# Tuning a nanobody against a DUF4286 protein

The target is a DUF4286 domain-containing protein from Flavobacteriaceae.

Target sequence: MIIYNITMNIDESIHIEWLEWIKEYVQQILATNLFAKVVLIKVLVDEDMSGITYSVQYYVNSKLDLEVFQNKYYADFQSIALKRFGDKMLIFSTELELIEEFKFIKSQ

Starting nanobody, numbered sequentially along the chain: EVQLVESGGGQVETGGSLRLSCQASGSYSSVLGFAWFRQRPGKEREFVATIERRSGTTTYGSSVKGRFTISRDNAKSTVYLQMNSLKPEDTAVYYCYAQLLFSRSWGQGTQVTVSS

Folding the sequences together gives this model.
């Protein structure tokens, strides 16, 4: 399981609009049928200079499916986001691999 | 964590050039990417440029595109901002910024002054 993580720094002036927009944006990406789920996370950092940090995490079953998204869809989706918010939204990507999820296992 | 220290600011005449440096220390390999911001007198802080640490992919603010170039040297843990064709409106405090997965860091800033 690969997690395609997109960290976004959002200027306060667009924050409310961005929150409404990201919900539609994520649904369009999910419609590609390449991702198992998407998790929207607010990163809790000190507000010392400006901007709100979010992590949008796209769960994909394989690296191959991620490569399909990157080759076929990424440029178009990035263009949509940049046209809407331009200089007020910074985007940084990284790939994470889910090694294991743990749950408490109660023995008898 | 990452600590950032800017250098290379100063005074220059219109049309001149300056190169800013940002030395990163600490967990450099944990940084997703870097940015330069600036705060002009009486204005809010504005975005200047970004660079992703691994890929080197860059983006630029519309007011600096074609004049400024962001780059990084991963071996030296250093980010640069080459500023060419400087104008009086480029006068600002320039800040280095690092984005990590769950945190962020700012430098203390370096003053750039462009005289007429």
């Amino acid at each position: 399981m690969i997690i395609y993580n997109i960290t976004m720094n959002i200027d306060e002036s667009i924050h409310i609009e961005w929150l409404e927009w990201i919900k539609e944006y994520v649904q369009q990406i999910l419609a590609t049928n390449l991702f198992a789920k998407v998790v929207l996370i607010k990163v809790l950092v000190d507000e010392d200079m400006s901007g709100i940090t979010y992590s949008v995490q796209y769960y994909v079953n394989s690296k191959l499916d991620l490569e399909v998204f990157q080759n076929k869809y990424y440029a178009d989706f990035q263009s949509i986001a940049l046209k809407r918010f331009g200089d007020k939204m910074l985007i940084f990507s990284t790939e994470l691999e889910l090694i294991e999820e743990f749950k408490f296992i109660k023995s008898q | 964590e990452v600590q950032l220290v800017e250098s290379g600011g100063g005074q220059v005449e219109t049309g001149g050039s300056l190169r800013l440096s940002c030395q990163a220390s600490g967990s450099y390999s944990s940084v997703l990417g870097f940015a330069w911001f600036r705060q002009r007198p009486g204005k809010e802080r504005e975005f200047v440029a970004t660079i992703e640490r691994r890929s080197g992919t860059t983006t630029y603010g519309s007011s600096v595109k074609g004049r400024f170039t962001i780059s990084r040297d991963n071996a030296k843990s250093t980010v640069y901002l080459q500023m060419n064709s400087l104008k009086p409106e480029d006068t600002a405090v320039y800040y280095c910024y690092a984005q990590l997965l769950f945190s962020r860091s700012w430098g203390q800033g370096t003053q750039v002054t462009v005289s007429s």

All structures and binding changes here are computed predictions, not measurements.

## G33W + F102G

Would G33W + F102G leave binding unaffected?

Result: No, predicted binding drops sharply. In the starting design, Gly33 in CDR1 only grazes the target's Phe92, and Phe102 in CDR3 brushes target Val43 and Val45. The mutant cannot be placed reliably on the target. Tryptophan may crowd one loop, or glycine may loosen the other. The starting design remains the current lead.

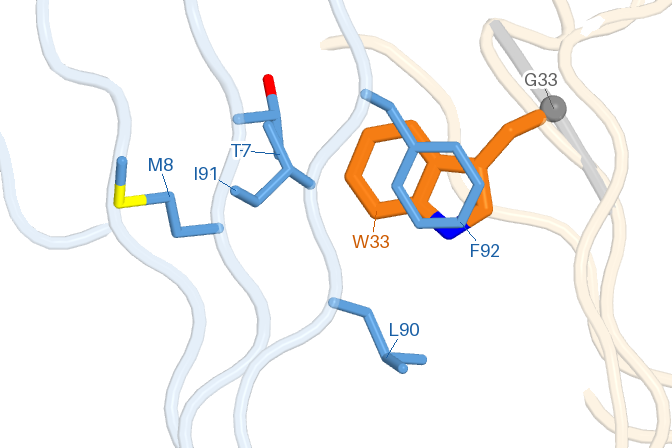
G33W near target Thr7, Leu90 and Phe92, overlaid on the earlier pose, with the old side chain gray, the new one orange and target residues blue. The close-ups each come from a single predicted structure, whose polar contacts are dashed; the text goes by what most predictions agree on, which may be fewer bonds.

## G33R + S103D

If the budget covers only mutants that improve binding, does G33R + S103D qualify?

Result: It doesn't; modelled binding goes down. The nanobody docks differently, with its Arg33 forming a salt bridge to target Asp48. In CDR3, Ser103 lightly touches target Val45, whereas Asp103 finds no lasting partner. An attractive new charge pair does not guarantee a better interface overall.

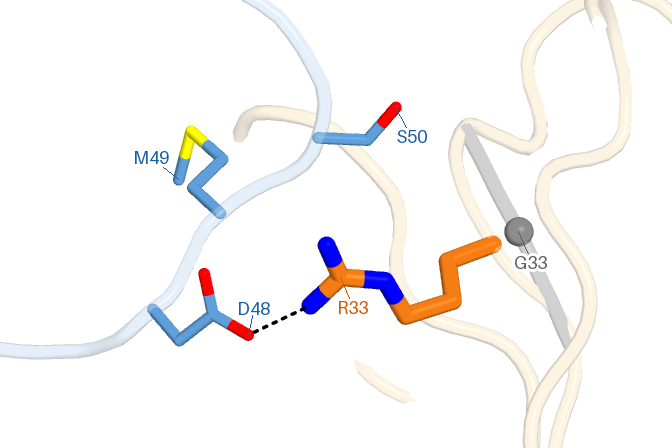
G33R beside target Asp48, Met49 and Ser50, with the old binder overlaid on the new pose.

## E52G + Y97F

Does E52G + Y97F affect how the nanobody binds?

Result: It seems to: predicted binding improves. Glycine at CDR2 position 52 gives up the glutamate's hydrogen bond to target Ser93. In CDR3, Tyr97 only skims target Asn9, Thr53 and Phe92, while Phe97 packs against Phe92. Removing the hydroxyl may let the ring settle against its aromatic neighbour.

Elsewhere, the binder's Arg104 trades a hydrogen bond to the backbone of target Asp46 for a salt bridge with Glu47. Framework Trp106 gains a hydrogen bond to that same glutamate, and framework Arg45 now rests on target Ser50. Neither substitution can be credited alone, and both are carried forward in the current lead.

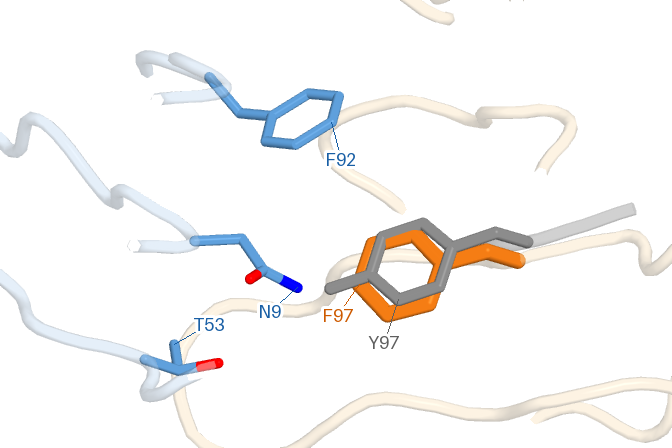
Y97F among target Asn9, Thr53 and Phe92.

## G33A + T50N

Which way, if at all, does G33A + T50N move binding?

Result: Steeply downward, by prediction. In the current lead, Thr50 of CDR2 packs against target Leu90 and Phe92, with the binder's Gly33 nearby. The mutant has no dependable docked structure. Asparagine may be too polar for this hydrophobic patch, or even alanine's methyl group may fit poorly.

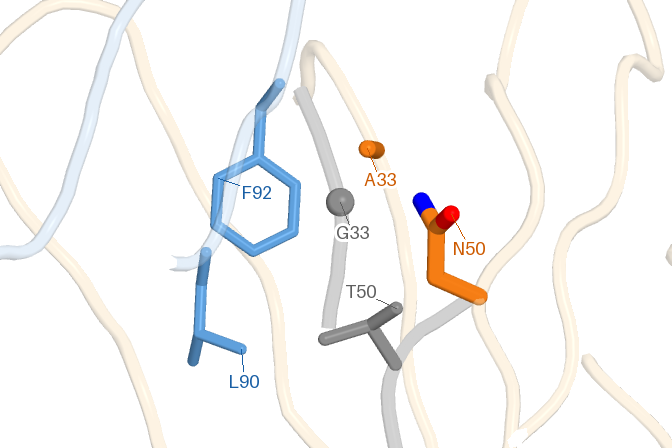
T50N and G33A with target Leu90 and Phe92.

## G33A + L100Y

Is G33A + L100Y an improvement over the current lead?

Result: No, it is predicted to be a long step backward. Leu100 in CDR3 makes only glancing contact with target Thr7, and the mutant's binding mode is uncertain. Ala33 now appears in another unfavourable pair, which casts suspicion on it, although the bulkier Tyr100 could also disturb its own loop.

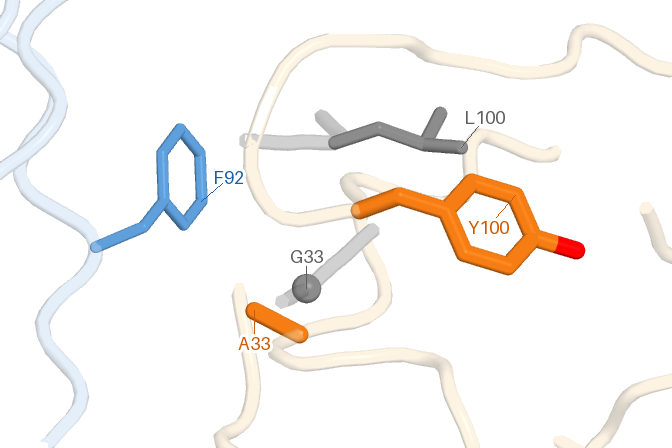
G33A and L100Y with target Phe92.

## L100G + R104L

Good or bad for binding: L100G + R104L?

Result: Very bad, in the model, and no convincing complex forms. The current lead's Arg104 packs on target Val45, pairs with Glu47, and hydrogen-bonds to Thr53 and the backbone of Ser50 and Gly51. A leucine side chain can supply none of those polar interactions. That is a likely cause, though Gly100 may also make CDR3 too flexible.

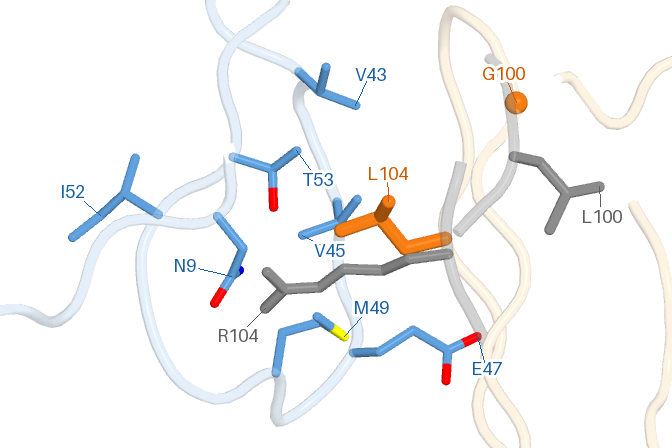
R104L and L100G with target residues including Val45, Glu47 and Thr53.

## F97Y + R104N

Is it true that F97Y + R104N makes no difference to binding?

Result: No, computed binding falls a long way. The restored Tyr97 stops packing on target Phe92 and merely brushes Asn9 and Thr53. Short, neutral Asn104 loses the arginine's polar network and only grazes target Val45. The binder's Arg45 and Trp106 also let go of target Ser50 and Glu47, suggesting that the contacts along this loop support one another.

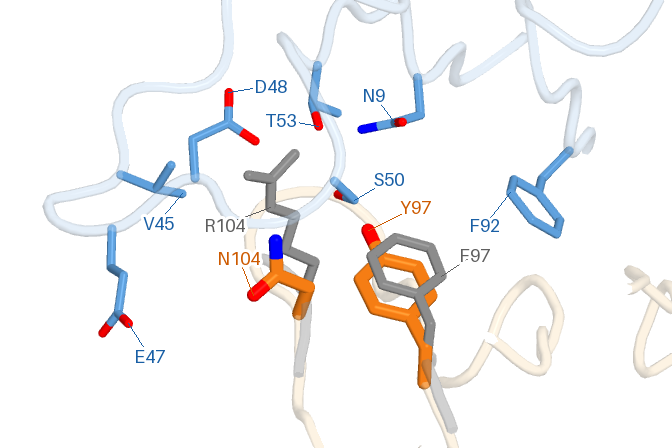
R104N and F97Y with target residues including Val45, Glu47, Thr53 and Phe92.

## L32Y + F97L

With room only for better binders, does L32Y + F97L make the cut?

Result: It doesn't; predicted binding is much weaker. In the current lead, Leu32 of CDR1 lies against target Phe92 and Thr94, and the binder's Phe97 also presses on Phe92. The mutant yields no trustworthy pose. Both new side chains can pack hydrophobically, so shape may matter here as much as greasiness.

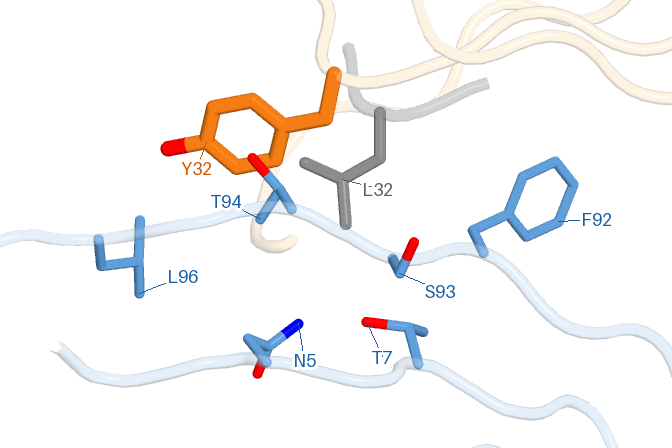
L32Y near target Phe92, Ser93 and Thr94.

## F34D + S103P

Does F34D + S103P change how the nanobody binds?

Result: It seems to: modelled binding weakens greatly, with no clear docking position. The binder's Phe34 and Ser103 make only marginal contact with target Phe92 and Val43, respectively, so lost contacts explain little. Position 34 typically points into a nanobody's core, where aspartate would be costly, and proline could distort CDR3.

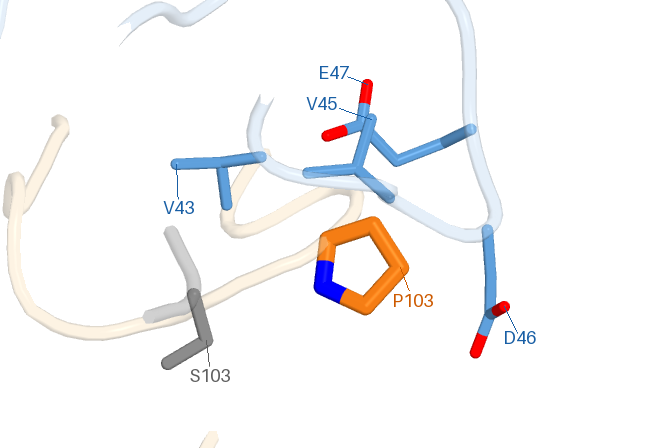
S103P near target Val43, Val45 and Glu47, overlaid on the earlier pose.

## G33H + F34W

In which direction, if any, does G33H + F34W shift binding?

Result: Downward, by a large predicted margin. The original CDR1 residues both sit at the fringe of target Phe92, and the mutant cannot be docked with confidence. Enlarging adjacent side chains may reshape the loop that positions the binder's Leu32.

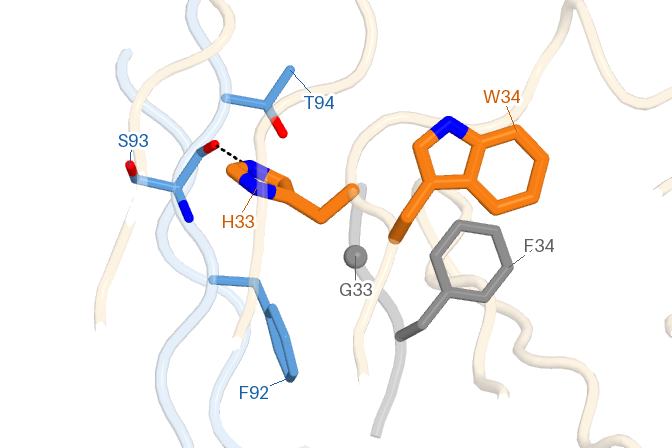
G33H and F34W near target Phe92, Ser93 and Thr94.

## T50D + R104Q

Does T50D + R104Q improve on the current lead?

Result: No, the prediction is a major setback. Asp50 still touches target Phe92 but loses threonine's packing on Leu90. Gln104 stays against target Val45 and hydrogen-bonds to Ser50 and Thr53, yet the Glu47 salt bridge and the Gly51 backbone bond disappear. The binder's Arg45 and Trp106 again lose their hold on target Ser50 and Glu47. Glutamine apparently reproduces only part of what arginine's reach and charge provide, and aspartate may suit the hydrophobic patch poorly.

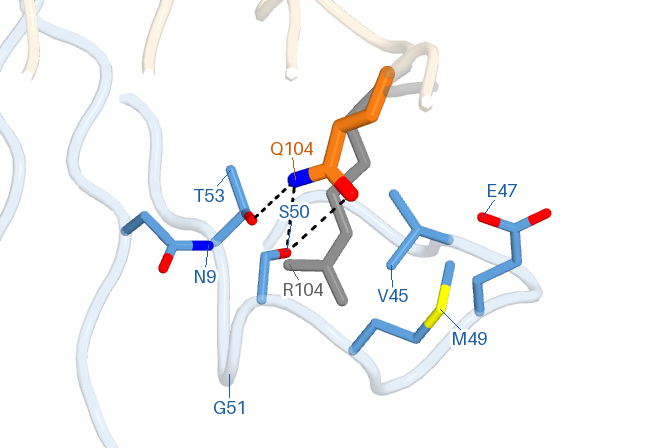
R104Q with target residues including Val45, Glu47, Ser50 and Thr53.

## G33F + Q99L

Is G33F + Q99L good or bad for binding?

Result: Bad, with a large predicted loss and an unresolved binding mode. In the current lead, Gln99 of CDR3 packs against target Thr7 and Phe92. Branched leucine may fit less well than the slender glutamine, but the ring added at binder position 33 is an equally plausible cause.

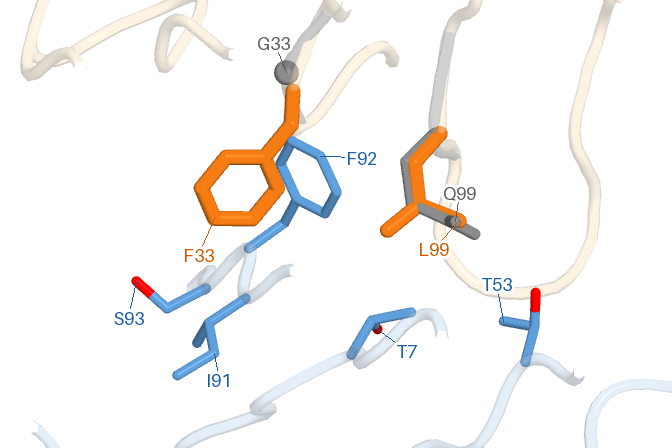
Q99L and G33F near target Thr7 and Phe92, overlaid on the earlier pose.

## G33F + T50F

Would binding stay the same with G33F + T50F?

Result: No, it is expected to drop steeply. The binder's Gly33 and Thr50 both border target Phe92, and Thr50 also meets Leu90. With phenylalanine at both positions, no credible pose emerges. A hydrophobic surface may invite aromatic rings, but this one probably lacks room for the pair.

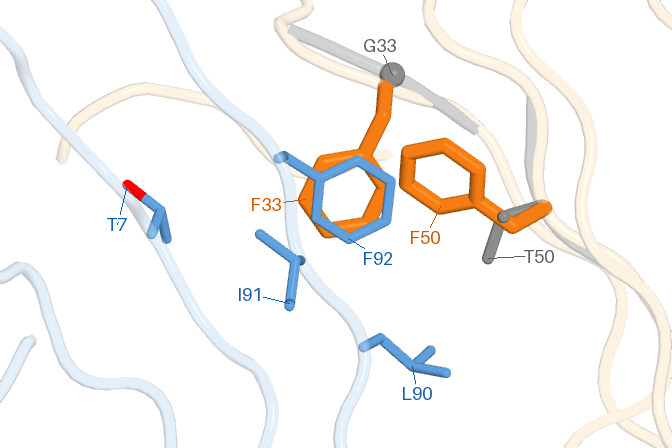
T50F and G33F near target Leu90 and Phe92, overlaid on the earlier pose.

## Q99L + F102Y

If only gains in binding are worth funding, does Q99L + F102Y qualify?

Result: It doesn't; computed binding goes far down. In the current lead, Gln99 rests on target Thr7 and Phe92, while Phe102 lightly meets target Val43 and Gln57. The mutant's placement is too uncertain to show new contacts. Leu99 has now accompanied a large loss even with Gly33 intact, though this pair alone cannot separate it from Tyr102.

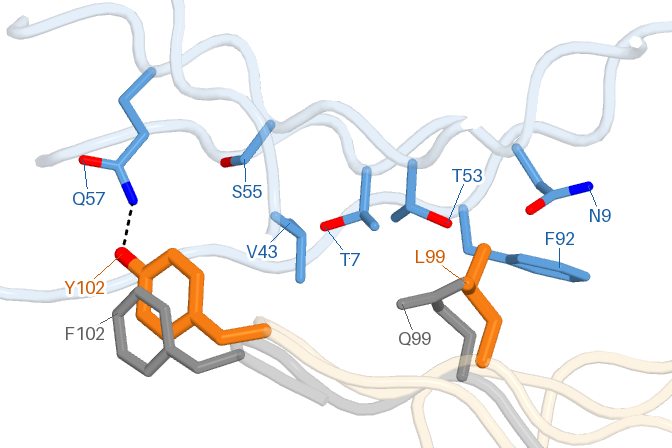
Q99L and F102Y with target residues including Thr7, Val43, Gln57 and Phe92.

## F34P + L100I

Does F34P + L100I have any effect on binding?

Result: It seems to: predicted binding weakens severely, and the nanobody finds no reliable position on the target. The current lead's Phe34 and Leu100 only skim target Phe92 and Thr7, respectively, so the contacts do not account for the drop. Proline may disrupt the backbone at the end of CDR1, and isoleucine, which branches closer to the backbone than leucine, could alter the shape of CDR3.

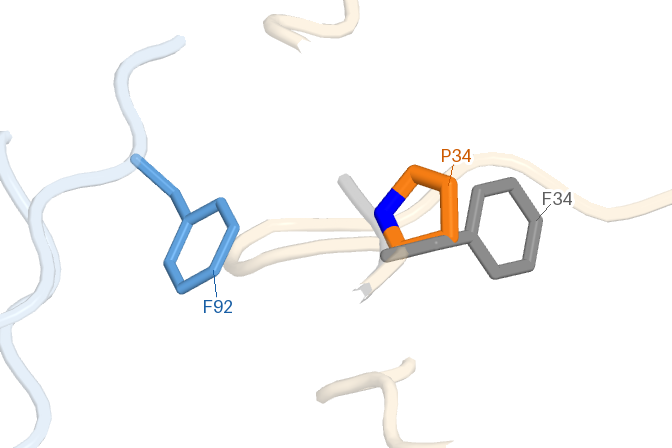
F34P near target Phe92, overlaid on the earlier pose.

## L101V + F102Y

Which way, if at all, does binding move with L101V + F102Y?

Result: Upward: predicted binding improves. In CDR3, Leu101 packs on target Asn5 and Leu96. The smaller Val101 gives up Leu96, keeps Asn5 and gains a backbone hydrogen bond to target Thr7, perhaps because the loop can sit closer. Tyrosine's hydroxyl turns the passing contact at position 102 into a hydrogen bond with target Gln57.

Both substitutions are kept, and their separate contributions are unknown. Since Tyr102 is tolerated here, Leu99 is the likelier source of the loss with Q99L + F102Y.

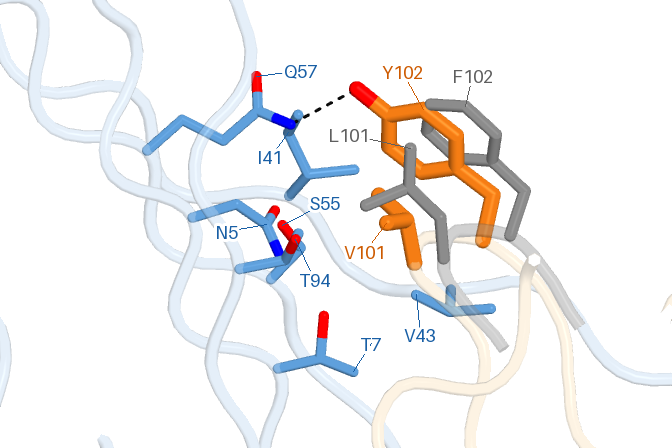
L101V and F102Y with target residues including Asn5, Thr7, Val43 and Gln57.

## The final design

The best design overall is E52G + Y97F + L101V + F102Y. It is predicted to bind far better than the starting nanobody, and its interface is modelled with confidence.

Final sequence: EVQLVESGGGQVETGGSLRLSCQASGSYSSVLGFAWFRQRPGKEREFVATIGRRSGTTTYGSSVKGRFTISRDNAKSTVYLQMNSLKPEDTAVYYCFAQLVYSRSWGQGTQVTVSS

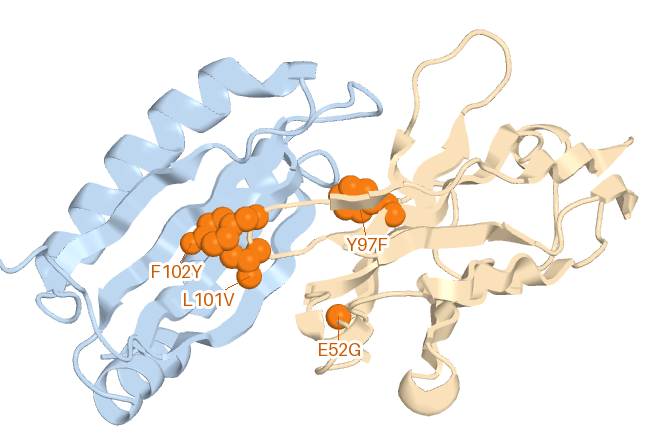
The final complex, with the target pale blue, the binder pale orange and the side chains that differ from the start as orange spheres.

## What this target wants from a binder

The predictions favor close, well-shaped packing over target Leu90 and Phe92. The binder's Phe37 and Phe47 cover Leu90, its Leu32, Phe97 and Gln99 surround Phe92, and its compact Thr50 spans both. Further along the sheet, they favor a small hydrophobic Val101 against target Asn5 and Thr7, together with Tyr102, whose hydroxyl can reach target Gln57.

At the target's loop from Val45 to Gly51, the predictions favor a long, positively charged side chain. The binder's Arg104 pairs with Glu47 and hydrogen-bonds to the loop's backbone and to Thr53, flanked by framework Arg45, Tyr95 and Trp106.

They disfavor neutral replacements for Arg104, larger residues in place of Gly33, leucine at 99, and asparagine, aspartate or phenylalanine at 50. Every mutant that alters the binder's Phe34, Leu100 or Ser103 is also predicted to bind worse, despite their slight contact with the target. Because all substitutions come in pairs, these cautions are firmer for the combinations than for any single residue.